Side-chain swaps in a minibinder against a DJ-1/PfpI domain protein

The target was a DJ-1/PfpI domain-containing protein from Gammaproteobacteria.

Target sequence: MSRHILMVVTSADRLLNGEPTGLWLEEFAIPYQIFLDAGCRVRVASPQGGATPLDPRSVEDERPEWQRARDVLRDTEVLDTRLSARDSDAIFLPGGHGTVFDLPGHPVLGRLLAEFDAQKKIWAAVCHGPSAFVGAERQDGLPLIEGRQLTAFSDAEEMAMGLEQAVPFLLESTLRELGAMVEVGESFAPFVIRDHNLITGQNPASSELAARRVLEALEQAQRA

Starting binder sequence: HLDVYKAQLRRLSNQQLRAQLRLVSHIVREGEGAGMGDDQIADHRNLKTLTQEVLAENARAAA

Modelled complex:
Amino acid sequence: MSRHILMVVTSADRLLNGEPTGLWLEEFAIPYQIFLDAGCRVRVASPQGGATPLDPRSVEDERPEWQRARDVLRDTEVLDTRLSARDSDAIFLPGGHGTVFDLPGHPVLGRLLAEFDAQKKIWAAVCHGPSAFVGAERQDGLPLIEGRQLTAFSDAEEMAMGLEQAVPFLLESTLRELGAMVEVGESFAPFVIRDHNLITGQNPASSELAARRVLEALEQAQRA
Amino acid sequence: HLDVYKAQLRRLSNQQLRAQLRLVSHIVREGEGAGMGDDQIADHRNLKTLTQEVLAENARAAA
Repeated sequence: MSRHILMVVTSADRLLNGEPTGLWLEEFAIPYQIFLDAGCRVRVASPQGGATPLDPRSVEDERPEWQRARDVLRDTEVLDTRLSARDSDAIFLPGGHGTVFDLPGHPVLGRLLAEFDAQKKIWAAVCHGPSAFVGAERQDGLPLIEGRQLTAFSDAEEMAMGLEQAVPFLLESTLRELGAMVEVGESFAPFVIRDHNLITGQNPASSELAARRVLEALEQAQRA
Repeated sequence: HLDVYKAQLRRLSNQQLRAQLRLVSHIVREGEGAGMGDDQIADHRNLKTLTQEVLAENARAAA
């Protein structure tokens, strides 16, 4: 049975130091292709709509099979109030440093994430994608991620990239302060955590595994 | 580079700007409390100021 997945990507293209940033290409392209190969229907939205900026570092090793993903990233839907959790079975948030600038506190995205969780639908993110969780709240007004197990781009990985001064906050530390039970593995190695309907991957190397865990979760929900 | 970054801030809603302001203000306060040097937190102080400026611009435009 065909499943519907909403992917949300950043529209931000600049770091604090003015250097270019954006979406980390493989974190979109690998899950996108895996979802399509599994027969899912995928919609892609971004805060501004239209073309999604790509982090230049992420396109140096670009693969020819990612061209379909590149094409869809040139014309994303606007992340606006017309989007609803009822129209999708899962939401997936790729990372890239751009996400830390325009996903936290986004009112449509915060509402969507809360709706996905309340409806027991799958919500997933990799790398900096959990920036979207910052500022998202439950109906009781507490942070959406309080008490949840998850992973995200670690403070150690941010230091290893030398970008700790170029982002407005350190993601791992911020998620811990919001009450999440954050686990991190070895830097740049695949690491994915599933906490019921929440699936997170630590870094770009986690992209394939995270996408496959989303498919597994969707298959389990379909059988229930 | 601040001009380019301020243009990016102007694309955000007031809710996103307030979330960013809270986050960056926390980092500045922690850095100051830990005795971090001015060079270590200068970009965050600049972001805080720019975010406040864009919020003020939005308030004037709405008046």

Every structure and binding outcome described here was predicted by computer, and none was measured in the laboratory.

1. The swap V4L lowered predicted affinity sharply against the starting design. Val4, in the binder's first helix, had rested against Arg14 in a target loop. Leucine is also hydrophobic, but it is longer and branches farther from the backbone, and with it the binder could not be placed reliably on the target. The site may suit a compact side chain better. The starting design remained the incumbent, the best design so far and the base for the next step.

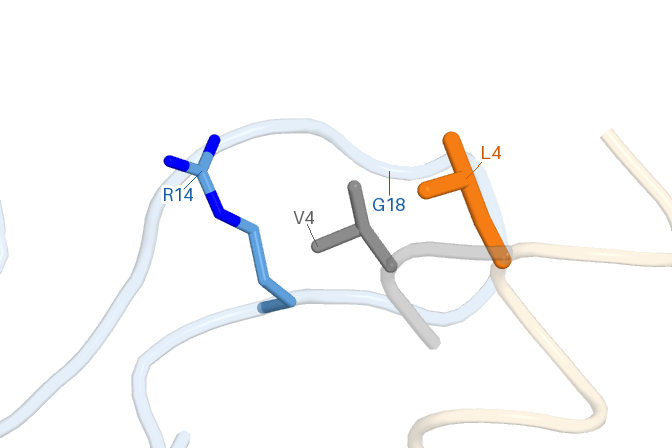
V4L beside target Arg14 and Gly18, with the old side chain in gray, the new one in orange and target residues in blue. The close-ups each come from a single predicted structure, whose polar contacts are dashed; the text goes by what most predictions agree on, which may be fewer bonds.

2. With Y5S, predicted affinity fell far below the incumbent's. Tyr5, also in the first helix, had laid its ring against the target's Leu15, Leu16 and Phe101. Serine keeps a hydroxyl but offers almost no nonpolar surface, and the variant had no dependable binding mode. Leaving that greasy patch uncovered is a likely cause. Tyr5 was retained.

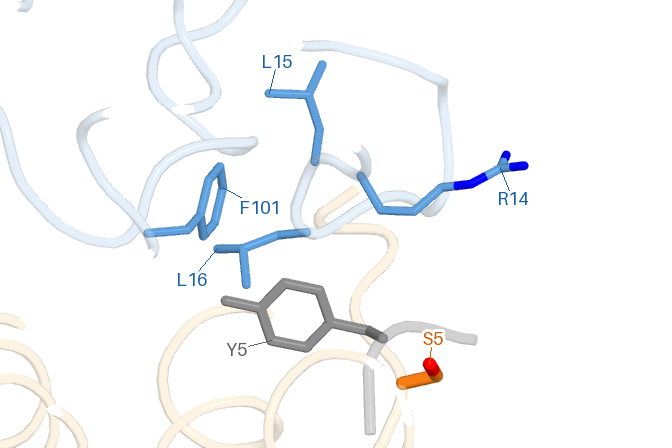
Y5S, superimposed on the earlier design's pose, with target Arg14, Leu15, Leu16 and Phe101.

3. Q16N gave a much lower predicted affinity and was set aside. From the binder's second helix, Gln16 had hydrogen-bonded to the backbone of target Asp102 and leaned on target His106. Asparagine carries the same amide on a chain one carbon shorter. The shorter reach may have mattered, although the modelled complex was too uncertain to show which contacts suffered.

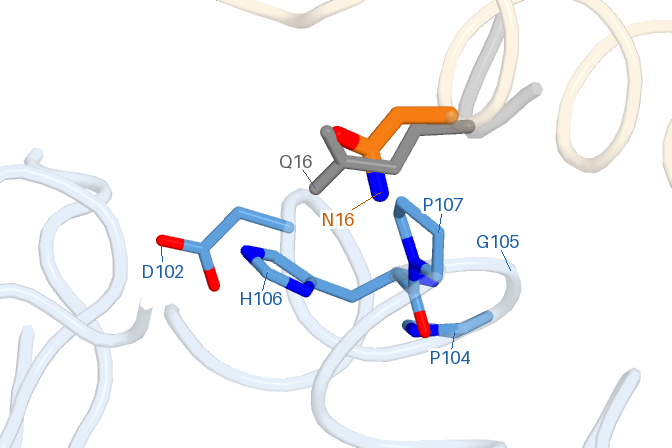
Q16N with target Asp102, Pro104, Gly105, His106 and Pro107.

4. After the swap I27R, predicted affinity rose greatly. Ile27, in the second helix, had made a nonpolar contact with target Phe169, whereas Arg27 hydrogen-bonded to the backbone of target Glu164 and Val167. Arginine's long chain ends in hydrogen-bond donors, a good match for exposed carbonyls in a loop. Elsewhere on the helix, binder Ala19 gained contact with target Pro104, and binder Gln20 engaged target Phe101 and the backbone of Val100, suggesting that the whole helix sat better. This variant became the incumbent.

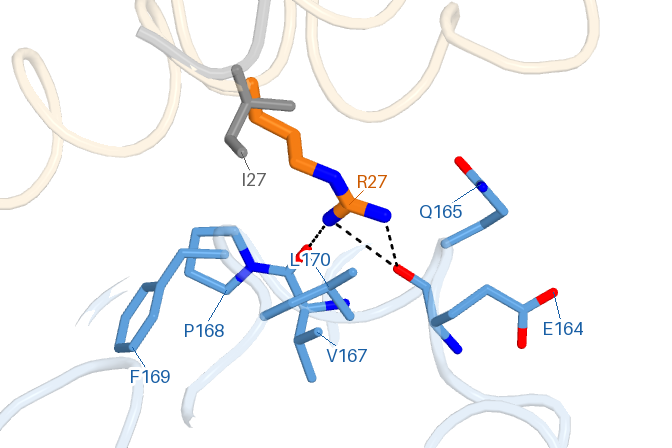
I27R with target Glu164, Gln165 and Val167 through Leu170.

5. Q8E, made on the new incumbent, sent predicted affinity steeply down. Gln8 in the first helix had lain against target Ala12 and Arg14 and hydrogen-bonded to the backbone of Asp13 and Arg14. Glutamate has nearly the same shape but lacks the amide donor, and it put a negative charge near target Asp13. Binder Val4 also lost target Arg14, and binder Arg11 lost its salt bridge to Asp13 and its hydrogen bond to Gln48. Repulsion and the missing donor probably both contributed, and Gln8 stayed.

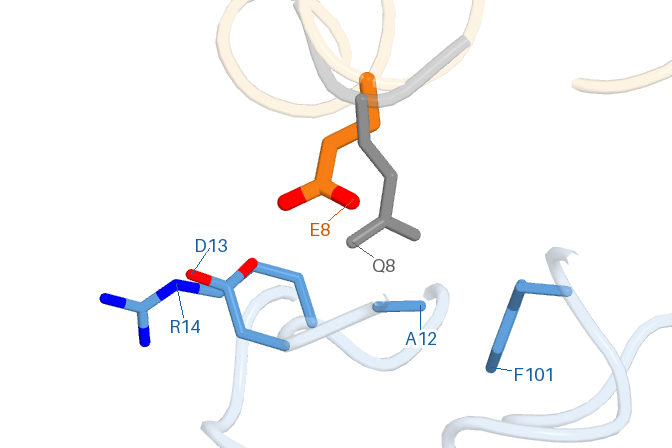
Q8E with target Ala12, Asp13, Arg14 and Phe101.

6. For Q16Y, predicted affinity was far lower, and the incumbent held. The swap replaced the slim amide that bonded to the backbone of target Asp102 with a bulky ring, and no trustworthy bound arrangement emerged. Since the shorter asparagine had also fared poorly, the position appeared to favor glutamine's particular combination of length, flexibility and hydrogen bonding.

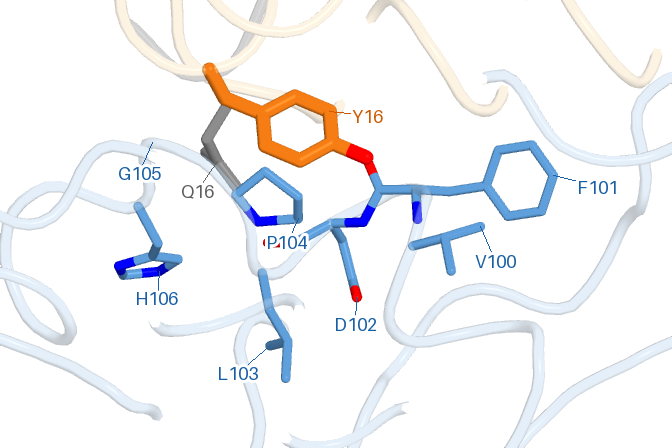
Q16Y, overlaid on the earlier design's pose, with target Val100 through His106.

7. The swap E30Q caused a large fall in predicted affinity. Glu30, in the second helix, sat close to target Glu177, so removing its negative charge might have been expected to relieve repulsion. Instead the binder's placement became uncertain. The contacts do not explain this result, which cautions against assuming that every like-charge pair is worth removing. Glu30 was kept.

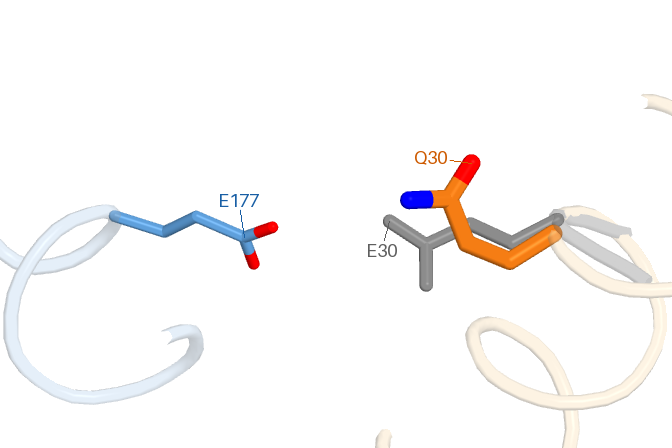
E30Q, superimposed on the earlier design's pose, near target Glu177.

8. Q16F, M36S and Q40L were made together, and predicted affinity dropped heavily. Binder Met36, in a loop, and Gln40, in the third helix, had only grazed target Gln165, while Gln16 had engaged target Asp102 and His106. The variant yielded no convincing complex and was discarded. Phenylalanine's side chain cannot replace the amide's hydrogen bond, so Q16F is the natural suspect, but this step did not separate the swaps.

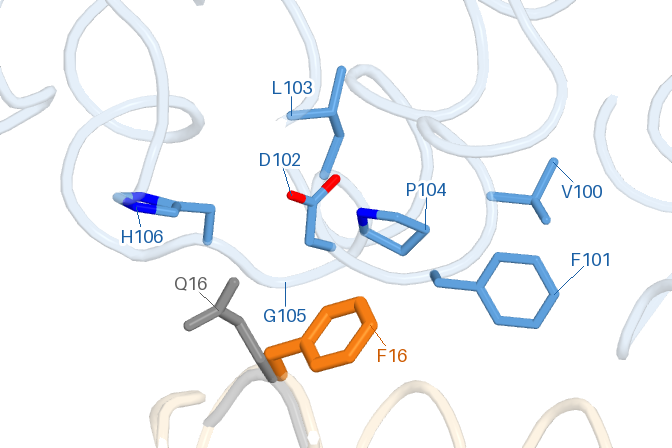
Q16F, overlaid on the earlier design's pose, with target Val100 through His106.

9. Q20S left predicted affinity lower than the incumbent's. Gln20 had stretched from the second helix to bond with the backbone of target Val100 and Phe101, while also lying against Phe101. Serine, presumably too short to span the gap, made no lasting contact. Binder Gln8, Ala19 and Leu47 also lost their packing against target Arg14, Pro104 and Pro168, respectively. The swap was not carried forward.

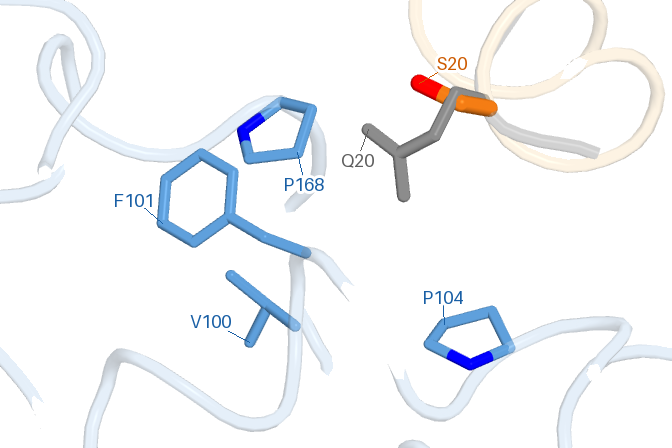
Q20S with target Val100, Phe101, Pro104 and Pro168.

10. Combining Q15G, Q16N and D43S made predicted affinity much lower, so none was kept. In the second helix, Gly15 gave up glutamine's hydrogen bond to the target's Gly105 backbone and its contact with Pro107. Position 43, in the third helix, was marginal before and after. Asn16 this time held on to target Asp102 and His106 and added bonds to Pro104 and Gly105, yet binder Gln20 lost its grip on target Val100 and Phe101. The helix may have shifted to satisfy one site at another's expense, though no single swap can be blamed.

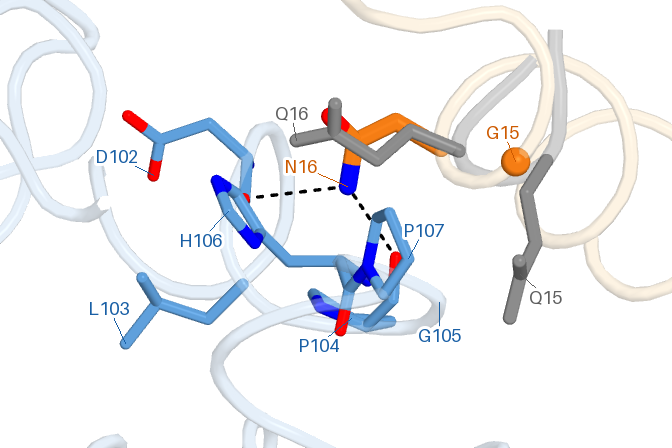
Q16N and Q15G with target Asp102 through Pro107.

11. With R11Q, A19S and E30Q together, predicted affinity fell a long way, and the incumbent stood. Arg11, in the first helix, had formed a salt bridge with target Asp13, which neutral glutamine cannot do. Ser19 put a polar group where alanine had met target Pro104. The model could not settle on a bound position. E30Q alone had produced a similar loss, so this step said little about the other swaps.

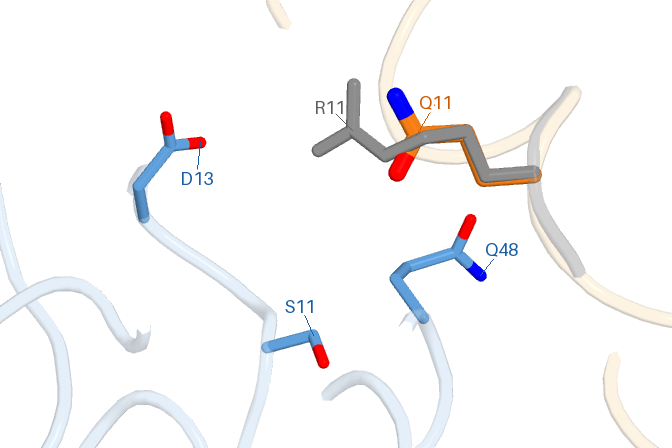
R11Q, superimposed on the earlier design's pose, with target Ser11, Asp13 and Gln48.

12. L47Y raised predicted affinity. Leu47, in the third helix, had touched target Leu16 and Pro168, and tyrosine kept both while extending to Phe101. The larger ring plausibly covered this hydrophobic surface more fully. Other contacts rearranged: binder Tyr5 left target Leu15 and Phe101 and engaged Gly18, binder Val24 met target Pro168, and binder Gln8 stopped packing against target Arg14. The new incumbent carried I27R and L47Y.

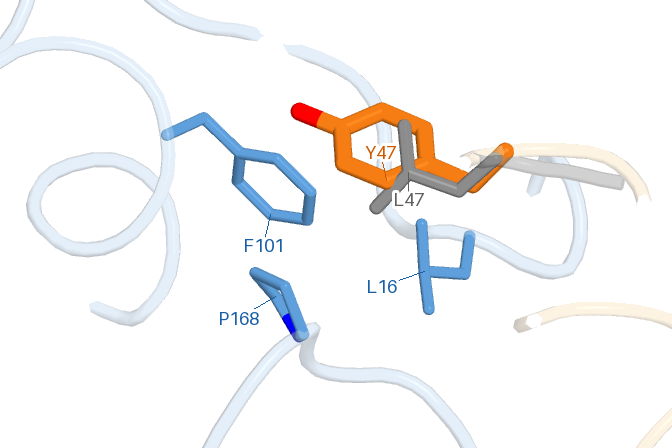
L47Y with target Leu16, Phe101 and Pro168.

13. The L23K variant had a far lower predicted affinity. Leu23, midway along the second helix, had nestled among the target's Pro104, Val134 and Phe169. Lysine brought a charged group to this nonpolar site, and the binder no longer docked in a well-defined way. The likely penalty was stripping water from a charge with no partner to compensate. Leu23 remained.

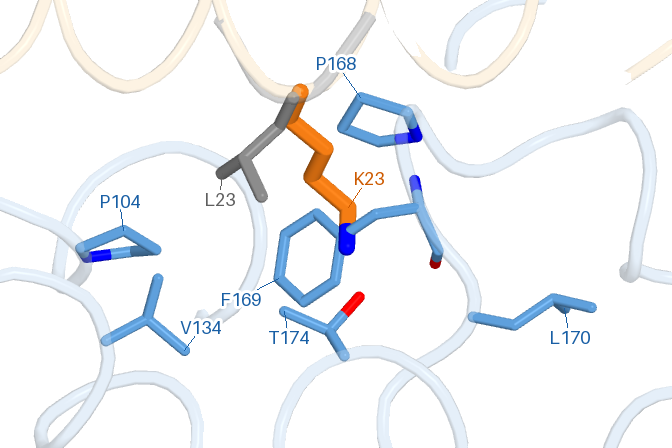
L23K, overlaid on the earlier design's pose, with target Pro104, Val134, Pro168, Phe169, Leu170 and Thr174.

14. A19V left predicted affinity about where it was. Valine preserved alanine's contact with target Pro104 and also reached Gly105. Small changes elsewhere ran both ways: binder Gln16, for example, gained packing on target Gly105 and Pro107, while binder Leu23 lost it on Pro104. There seemed to be room for a slightly larger nonpolar group, but no net reward, and the incumbent kept Ala19.

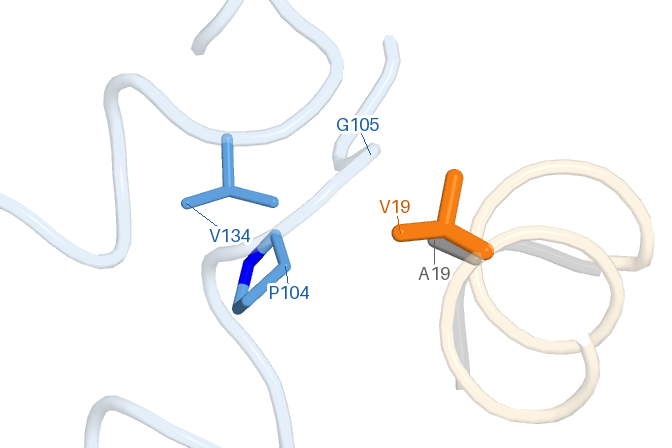
A19V with target Pro104, Gly105 and Val134.

15. After Q15S, predicted affinity was essentially unchanged. Gln15 had hydrogen-bonded to the backbone of target Gly105 and rested against Gly105 and Pro107. Serine, small but still polar, maintained the hydrogen bond and shed the packing, which suggests that the packing contributed little. The incumbent was not replaced.

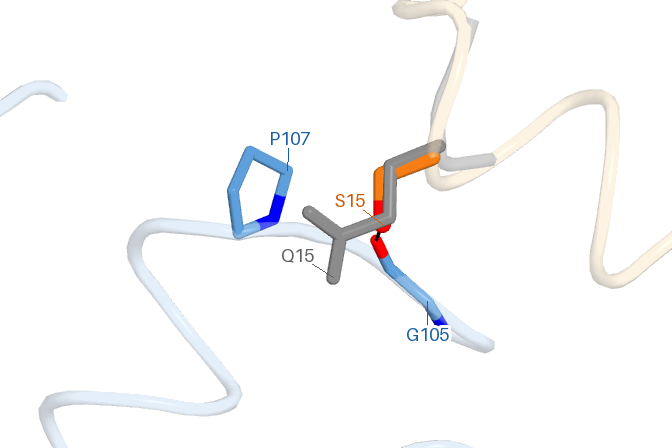
Q15S with target Gly105 and Pro107.

16. R11S made no appreciable difference to predicted affinity. Binder Arg11 had paired with the charge of target Asp13 and contacted Gln48, whereas serine made only a hydrogen bond to Gln48. Salt bridges open to water often add little, because both charges are already well solvated, and that may have been true here. The incumbent retained Arg11.

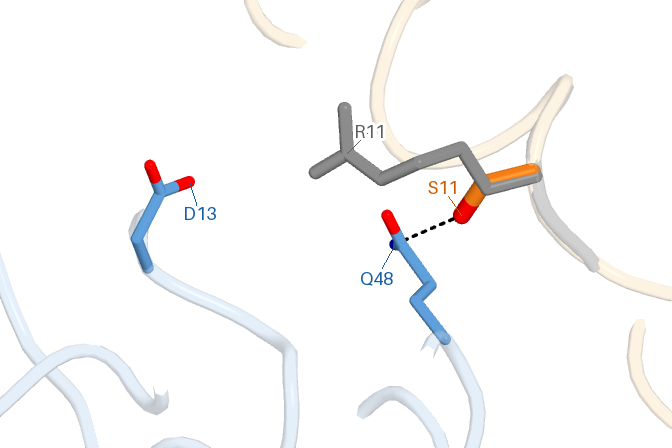
R11S with target Asp13 and Gln48.

17. Y5I, A19V and H44W went in together, and predicted affinity was higher. Ile5 kept a hydrophobic contact with target Leu16 but lost tyrosine's hydrogen bonds and its packing on Asn17 and Gly18. Val19 met target Pro104, as alanine had. In the third helix, Trp44 preserved histidine's contact with target Gln165 and its bond to the Val167 backbone, consistent with both rings offering an NH donor, but no longer lay against Leu16 or Pro168. Meanwhile binder Arg27 gained packing on target Pro168, and binder Gln16 on Gly105 and Pro107. A19V alone had been neutral, hinting that the other swaps or the combination mattered, but the contacts offer no clear cause. All three entered the incumbent.

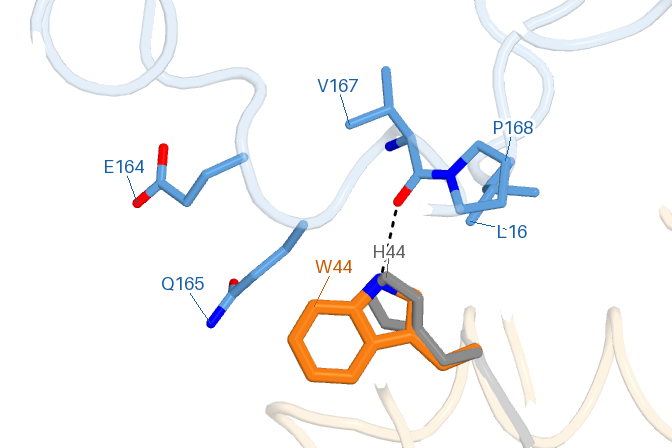
H44W with target Leu16, Glu164, Gln165, Val167 and Pro168.

18. With Q15I, predicted affinity held roughly steady. Isoleucine stayed against target Pro107 but could not make glutamine's hydrogen bond to the Gly105 backbone. This mirrored Q15S, which had kept the bond and lost the packing, so either interaction seemed dispensable when the other remained. The incumbent kept Gln15.

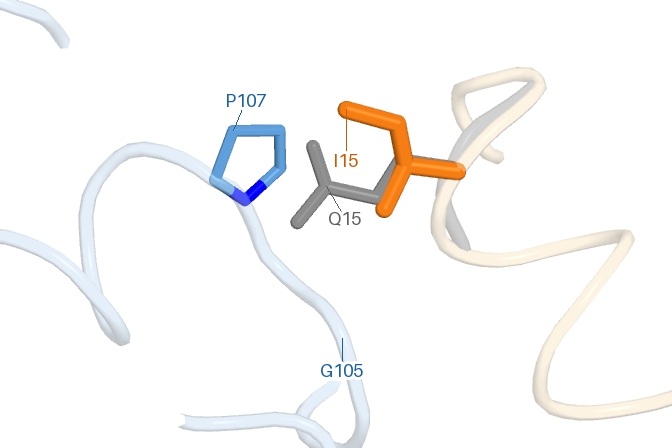
Q15I with target Gly105 and Pro107.

The best design overall was the one from step 17. It carried Y5I, A19V, I27R, H44W and L47Y, and its predicted affinity was far higher than the starting design's, with a confidently modelled interface.

Final binder sequence: HLDVIKAQLRRLSNQQLRVQLRLVSHRVREGEGAGMGDDQIADWRNYKTLTQEVLAENARAAA

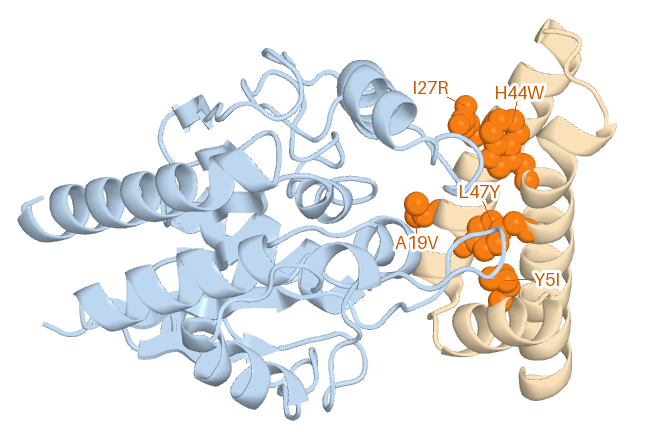
The whole final complex, with the target in pale blue, the binder in pale orange and the side chains that differ from the start as orange spheres.

Against this target, the predictions favored a binder that reached exposed backbone with long polar side chains. Gln8 served the target's Asp13 and Arg14, Gln16 its Asp102, Gln20 its Val100 and Phe101, and Arg27 the loop around its Glu164. They also favored nonpolar cover for the hydrophobic patches: binder Leu23 against target Val134 and Phe169, and binder Tyr47 across target Leu16, Phe101 and Pro168. In the first helix, the preference was for valine over leucine at position 4 and a sizeable hydrophobic residue at position 5. Ile5, Val19 and Trp44 were favored as a set, while binder positions 11, 15 and 19 each tolerated the single swaps tried.

The predictions argued against shortening binder Gln20, giving Gln16 a shorter or aromatic replacement, placing an acid at position 8 beside target Asp13, or putting lysine in the nonpolar site of Leu23. They also favored keeping binder Glu30, despite its nearness to target Glu177.